The difficulty with this site on the bacterial acetyltransferase YpeA is its mixed chemistry. Hydrophobic side chains lie among charged groups and exposed backbone, so a binder must cover the greasy surface while compensating polar atoms for the water they lose.

The target sequence was: MSKVSTTDGVQASEPAVIDEIRDADVEHVVALWETCGLARPWNDPHRDVDDARRNPTSTVLVAREQDAVVGTVLAGYEGHRGWLYYVAVAPDRQGTGLGRRLVAAAEDWLRGAGAHKVRLMVRTTNTGVLGFYASLGYADAECTVLGRDLSR

The starting minibinder, 79 residues long, was: GETTREQLQRMDPLEKARLRKALNRILLRGIVNGDYDAVRRLFREATPIQVEIAVDIAGRRSPEWARIGLAIYREVAAE

The predicted pose of the binder on its target:
């Protein structure tokens, strides 16, 4: 005699909390950046975090489910424009709206810091994310980005 | 005595920027995460300088947030 079968495999989770990075988050954030292909051999991600935290007009925002880091965005305002870097969502949280929440939180933070406009850069090999940012109101700024290494 | 606005104008720019960053985080927690108790505590317990900065930050968000901050500022200033 069997009892009524249930399908209890669905878990409801609390929405991720978005707040500034804590010391305990740093290694998880760096690991997420590596998983998402955002860490480059010529950049030091620990230094990037430290610099963003020290600068009064920049920050690293993290999305946490309890203690697990599931997303990030680095936001900076250099006095002219707001900029987003390191927009990362854990692979198993992509397509859930978390990226939209992170970008919105960063824009909100940048407004509070005094920014009126925000920009980001997308690598030419990563055209797959352009639709995502277009859905958030971002458009091609019609600029070529040119760089020079000042460390020598 | 010296007004809050005059005190703000004389603050070391870096000190003011750091205070603004700390206040910006608390306002973000309310707006993004719904942590309105943290925001209420900020507005209730803030110094006049902190209120002025918080109201400016909130006003960049919306007229409603600016109005809430201004109401708390008026309450603190009336003591």
């Amino acid at each position: 005699m069997s009892k009524v079968s249930t399908t209890d495999g669905v878990q409801a989770s609390e929405p991720a909390v978005i707040d500034e990075i804590r010391d305990a988050d740093v290694e998880h954030v760096v690991a997420l950046w590596e998983t998402c292909g955002l860490a480059r051999p010529w950049n030091d991600p620990h230094r990037d975090v430290d610099d963003a935290r020290r600068n009064p007009t920049s920050t690293v925002l993290v999305a946490r489910e309890q203690d697990a880091v599931v997303g990030t965005v680095l936001a900076g305002y250099e006095g002219h424009r707001g900029w987003l870097y390191y927009v990362a969502v854990a692979p198993d949280r992509q397509g859930t709206g978390l990226g939209r929440r992170l970008v919105a939180a960063a824009e909100d933070w940048l407004r509070g810091a005094g920014a009126h406009k925000v920009r980001l850069m997308v690598r030419t090999t990563n055209t797959g994310v352009l639709g995502f940012y277009a859905s958030l109101g971002y458009a091609d700024a019609e600029c070529t980005v040119l760089g020079r290494d000042l460390s020598r | 005595g010296e007004t809050t606005r005059e005190q703000l104008q004389r603050m070391d720019p870096l000190e003011k920027a750091r205070l603004r960053k700390a206040l910006n985080r608390i306002l973000l927690r309310g707006i993004v995460n719904g942590d309105y108790d943290a925001v209420r505590r900020l507005f209730r317990e803030a110094t006049p300088i902190q209120v002025e900065i918080a109201v400016d930050i909130a006003g960049r968000r919306s007229p409603e947030w600016a109005r809430i901050g201004l109401a708390i500022y008026r309450e603190v200033a009336a003591e």

Its helix 2 lay across the site, with helix 4 and the following loop alongside. Every structure and effect described here was computed, and none has been confirmed by experiment. Each mutant was made from, and compared with, the best design so far, called the template.

## Mutant 1: R61Y

Binder loop residue R61, replaced here by tyrosine, formed a salt bridge with target D108 and lay near target R111. The predicted effect was strongly positive, and this became the template. Y61 rested against target D108 and G112, while binder N33 gained contact with target V17. Removing the repulsion from R111 and adding a flat ring probably outweighed the lost salt bridge.

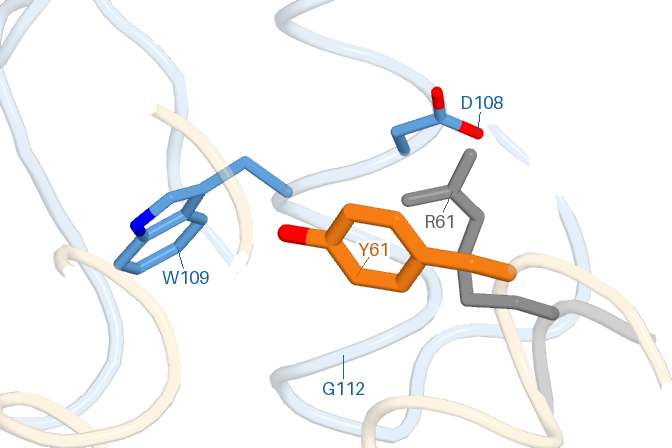
R61Y, with the old side chain gray, the new one orange, and target D108, W109 and G112 blue. Each close-up shows one of several predicted models, with close polar atoms joined by dashes; the text counts only contacts that most of the models share.

## Mutant 2: N24M

Methionine replaced N24 in binder helix 2, which hydrogen-bonded to the backbone of target W109 and touched W109 and G112. The mutant was predicted to bind far worse. M24 kept both neighbours and reached target A113, but the hydrogen bond disappeared and binder L28 lost target W109. Extra hydrophobic surface apparently could not repay those losses.

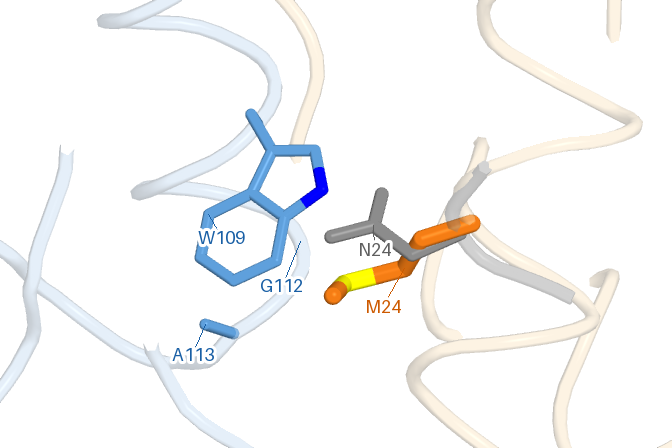
N24M beside target W109, G112 and A113.

## Mutant 3: N24Q and R29F

The same asparagine became glutamine, while binder R29, salt-bridged from helix 2 to target D19, became phenylalanine. The pair was expected to hurt badly. No reliable binding arrangement emerged, so an overlong amide and a missing charge both remained suspects.

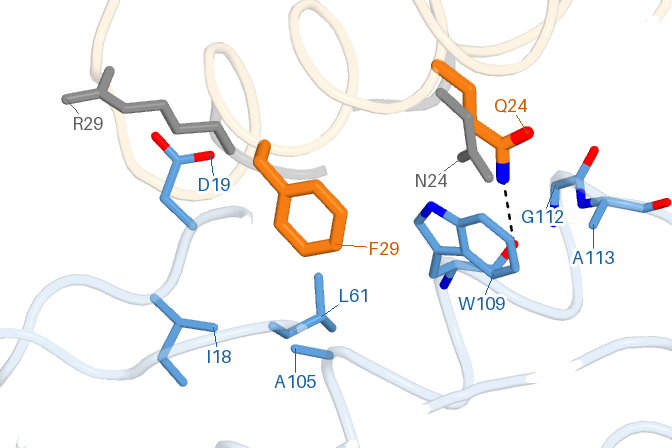
N24Q and R29F, with target residues including D19, W109 and G112.

## Mutant 4: A58V and P63E

These replacements fell at A58 in binder helix 4 and P63 in helix 5, neither in steady contact with the target. They were predicted to be advantageous, and both were kept. The new side chains did not engage the target either, but binder L28 now touched target D108 and binder S62 hydrogen-bonded to it through backbone and side chain. Binder Y61 lost target G112. The loop may have settled differently, although neither replacement could be credited alone.

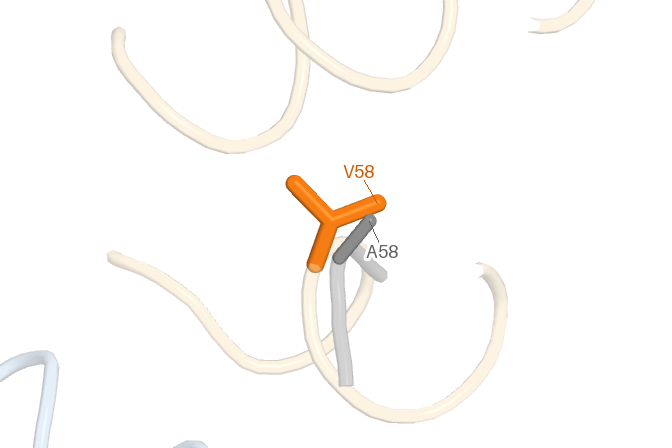
A58V, with no target residue near enough to be drawn.

## Mutant 5: R29A

Binder R29, the salt-bridge partner of target D19, was cut back to alanine. This was expected to be a much weaker binder, and its position on the target became uncertain. As a single replacement, it suggested that arginine's charge and reach toward D19 mattered greatly.

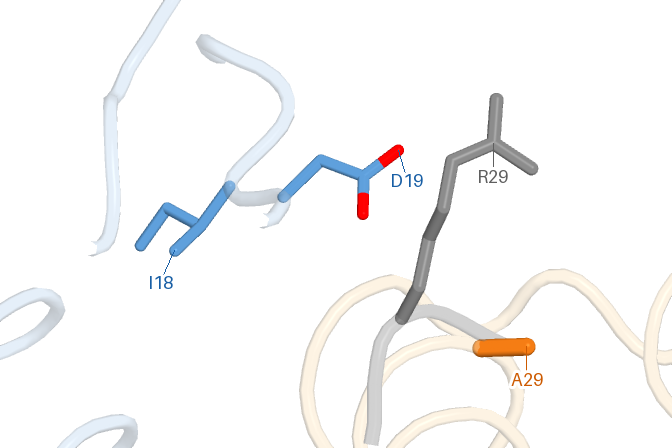
R29A near target I18 and D19.

## Mutant 6: N33F and S62N

Binder N33, in helix 2, touched target V17 and hydrogen-bonded to the backbone of target I18, while binder S62 bonded to target D108. Changing them to phenylalanine and asparagine had a strongly negative predicted effect. The complex was too uncertain to interpret, but phenylalanine's inability to make that backbone bond may have contributed.

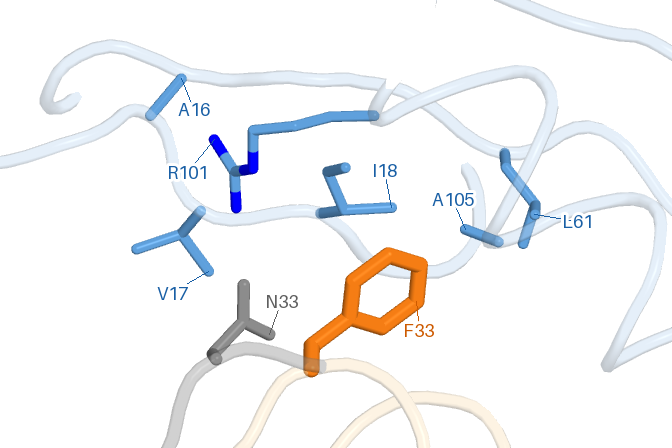
N33F overlaid on the template's pose, near target V17, I18 and R101.

## Mutant 7: K21W and R60D

Tryptophan replaced K21 in binder helix 2, which bonded to the target backbone at A52, R53, N55 and S58 and lay against P56 and W109. Aspartate replaced R60 in binder helix 4, which touched target R111. Together they were predicted to be severely damaging, and no dependable pose was found. A rigid indole probably could not imitate an ammonium group nested among carbonyls, though R60D may have shared the blame.

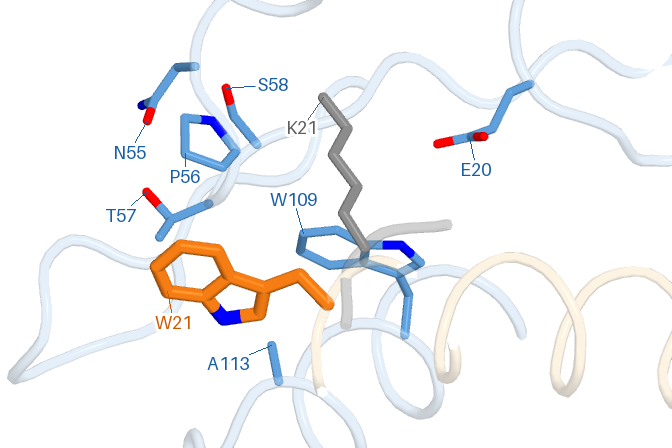
K21W with target residues including N55, P56, S58 and W109.

## Mutant 8: R29V and N33Y

Valine and tyrosine replaced binder R29 and N33, which held target D19 and the I18 backbone, respectively. Binding was predicted to be far worse. The binder could not be placed with confidence, plausibly because both polar links to this target strand had been disturbed.

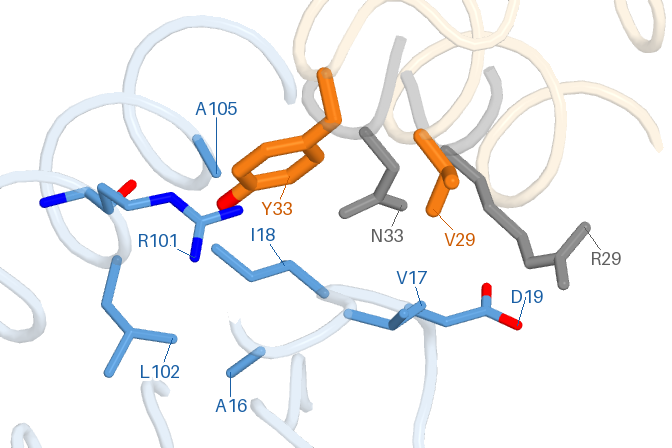
R29V and N33Y overlaid on the template's pose, near target V17, I18 and D19.

## Mutant 9: I31L and W65N

Leucine replaced I31 in binder helix 2, which had no lasting target contact. Asparagine replaced W65 in helix 5, which lay against target A104, A105 and D108. The combination was expected to help and became the template. L31 remained uninvolved, whereas N65 hydrogen-bonded to target D108. A small donor may have suited that carboxylate better than a bulky ring, but leucine's preference for helices could also have contributed.

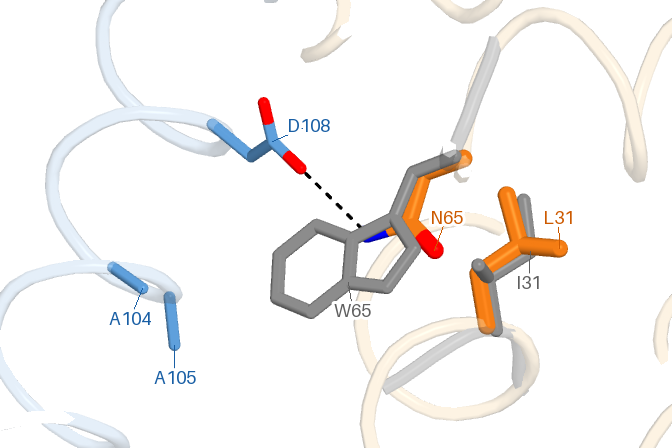
I31L and W65N with target A104, A105 and D108.

## Mutant 10: R20I and N33F

Binder R20, which bonded from helix 2 to the backbone of target G112, became isoleucine. Binder N33, partner of the target I18 backbone, became phenylalanine. The predicted effect was strongly negative, leaving no trustworthy pose. Neither new side chain could hydrogen-bond, so attachments at both ends of the site were probably lost.

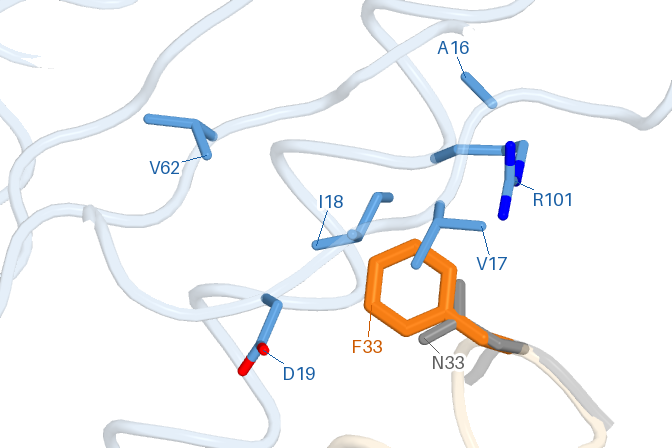
N33F superimposed on the template's pose, beside target V17, I18 and D19.

## Mutant 11: R18A and Y61M

R18 in binder helix 2 only grazed target P56, and binder Y61 leaned on target D108. With alanine and methionine in their places, the mutant was predicted to bind worse. A18 made no steady contact and M61 still touched D108, so the contacts offered little explanation.

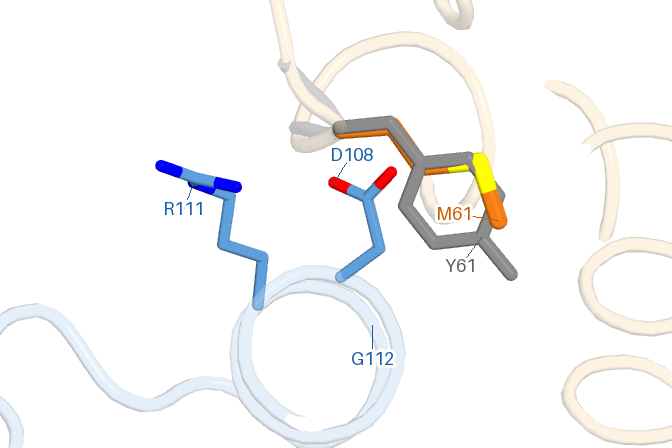
Y61M beside target D108, R111 and G112.

## Mutant 12: R60E and S62M

Glutamate replaced binder R60, next to target R111, and methionine replaced binder S62, bonded to target D108. This was expected to hurt. E60 touched R111 without forming a salt bridge, and M62 lay against D108 with only its backbone bond intact. Binder V32 also lost target I18. The missing serine hydroxyl was one plausible cause.

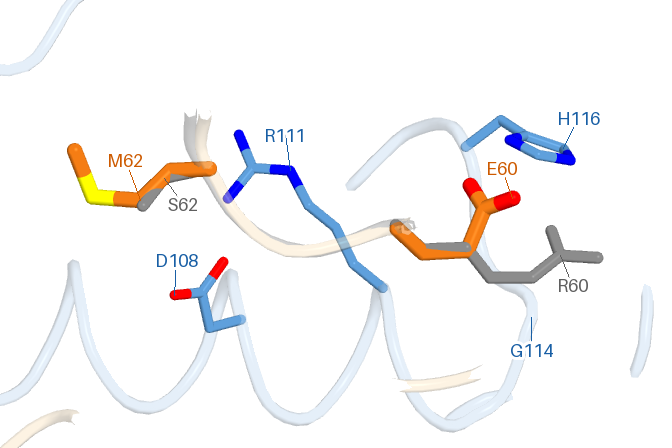
R60E and S62M with target D108, R111, G114 and H116.

## Mutant 13: N33L

Binder N33, which touched target V17 and I18 and bonded to the I18 backbone, became the similarly sized leucine. The predicted effect was negative. L33 retained only V17, and binder V32 lost target I18 and A105. The amide therefore seemed to secure this end of the helix, consistent with the mutants carrying aromatics here.

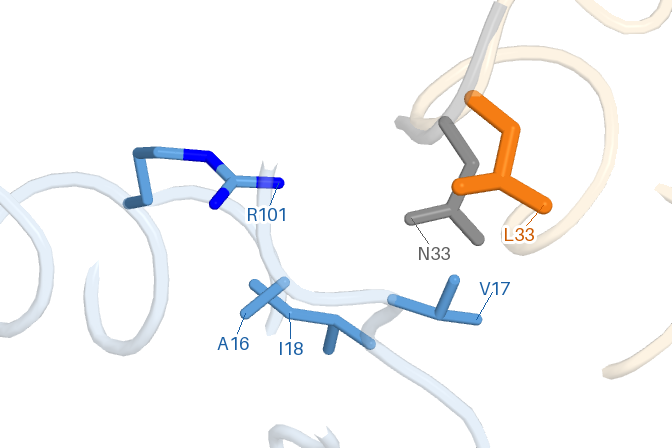
N33L near target A16, V17, I18 and R101.

## Mutant 14: N24M and R29N

Methionine replaced binder N24, partner of the target W109 backbone, and asparagine replaced binder R29, partner of target D19. The result was expected to be a weaker binder. M24 again traded its hydrogen bond for contact with target A113, N29 held D19 by a hydrogen bond without a salt bridge, and binder L28 lost target L61 and A105. Weakened polar anchors may have loosened the packing between them. The penalty was milder than for N24M alone, but the template differed.

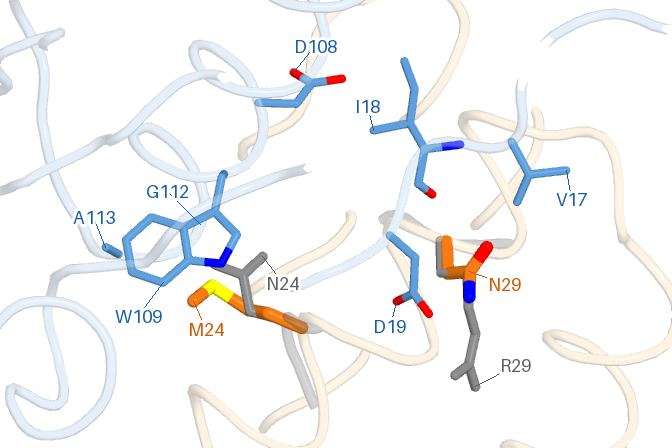
N24M and R29N with target residues including D19, W109 and A113.

## Mutant 15: K21A and R29E

Binder K21, bonded to the target backbone at R53, N55 and S58, became alanine, while binder R29, paired with target D19, became glutamate. These replacements were predicted to be damaging. A21 touched only target P56. E29 found the backbone of target E20 but sat near the negative charges of D19 and E20, and binder R25 lost its own salt bridge to D19. Both repulsion and missing hydrogen bonds may have contributed.

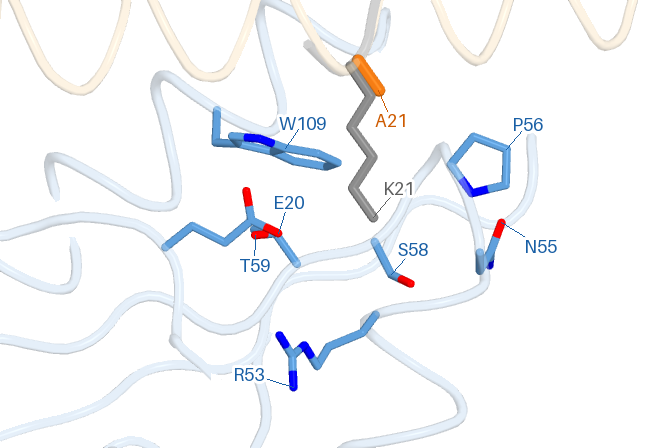
K21A with target residues including R53, N55, P56 and S58.

## Mutant 16: K21R and N24D

Arginine replaced binder K21 at the target's R53, N55 and S58 backbone, and aspartate replaced binder N24 at the W109 backbone. The mutant was predicted to bind far worse. R21 bonded instead to the backbone of target P56, and D24 merely brushed target G112. Binder N33 gained a bond to target R101, but binder A17, R20 and L28 lost their links to target P56, G112 and L61, respectively. Arginine probably had an unsuitable shape, and charged aspartate could not donate to a carbonyl.

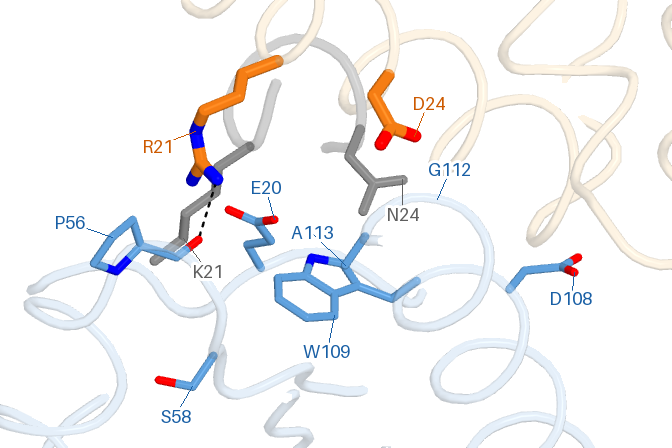
K21R and N24D with target residues including P56, W109 and G112.

## Mutant 17: V32T and Y61F

Threonine replaced V32 in binder helix 2, which sat against target I18 and A105, and phenylalanine replaced binder Y61 on target D108. The pair was predicted to be tolerated, with essentially no change, and the template was retained. T32 kept only I18, while F61 touched target D108 and G112. The tyrosine hydroxyl appeared dispensable, unless opposing effects cancelled.

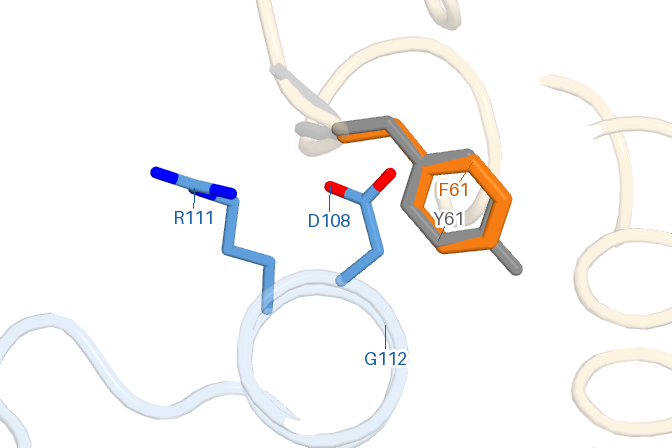
Y61F beside target D108, R111 and G112.

## The final design and what the site favored

The best design was mutant 9, carrying I31L, A58V, R61Y, P63E and W65N. Its interface was confidently modelled, and it was predicted to bind far better than the start.

Its sequence was: GETTREQLQRMDPLEKARLRKALNRILLRGLVNGDYDAVRRLFREATPIQVEIAVDIVGRYSEENARIGLAIYREVAAE

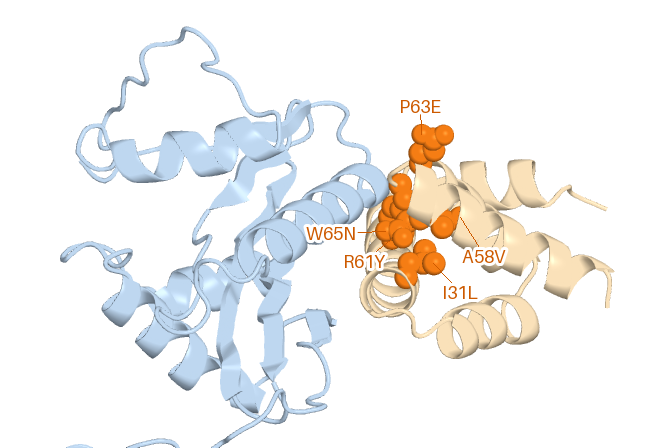
The final complex, with the target pale blue, the binder pale orange, and side chains that differ from the start as orange spheres.

The predictions favored a binder helix whose hydrophobic L28 and V32 covered the patch formed by target I18, L61, A105 and W109, flanked by well-fitted polar groups. Binder K21, N24 and N33 supplied a lysine and short amides for bonding to the target backbone, joined by R20, while binder R25 and R29 offered positive charge to target D19. Around target D108, the preferred binder combination was an aromatic ring at 61 with small hydrogen-bond donors at 62 and 65, although those donors were never tested singly.

The predictions argued against hydrophobic replacements of the backbone-binding residues, against removing or reversing the charge at binder position 29, and against arginine at 61 beside target R111. Even similar-looking substitutes at binder positions 21 and 24 were disfavored together, suggesting that this site needs hydrogen-bond donors of matching length and shape.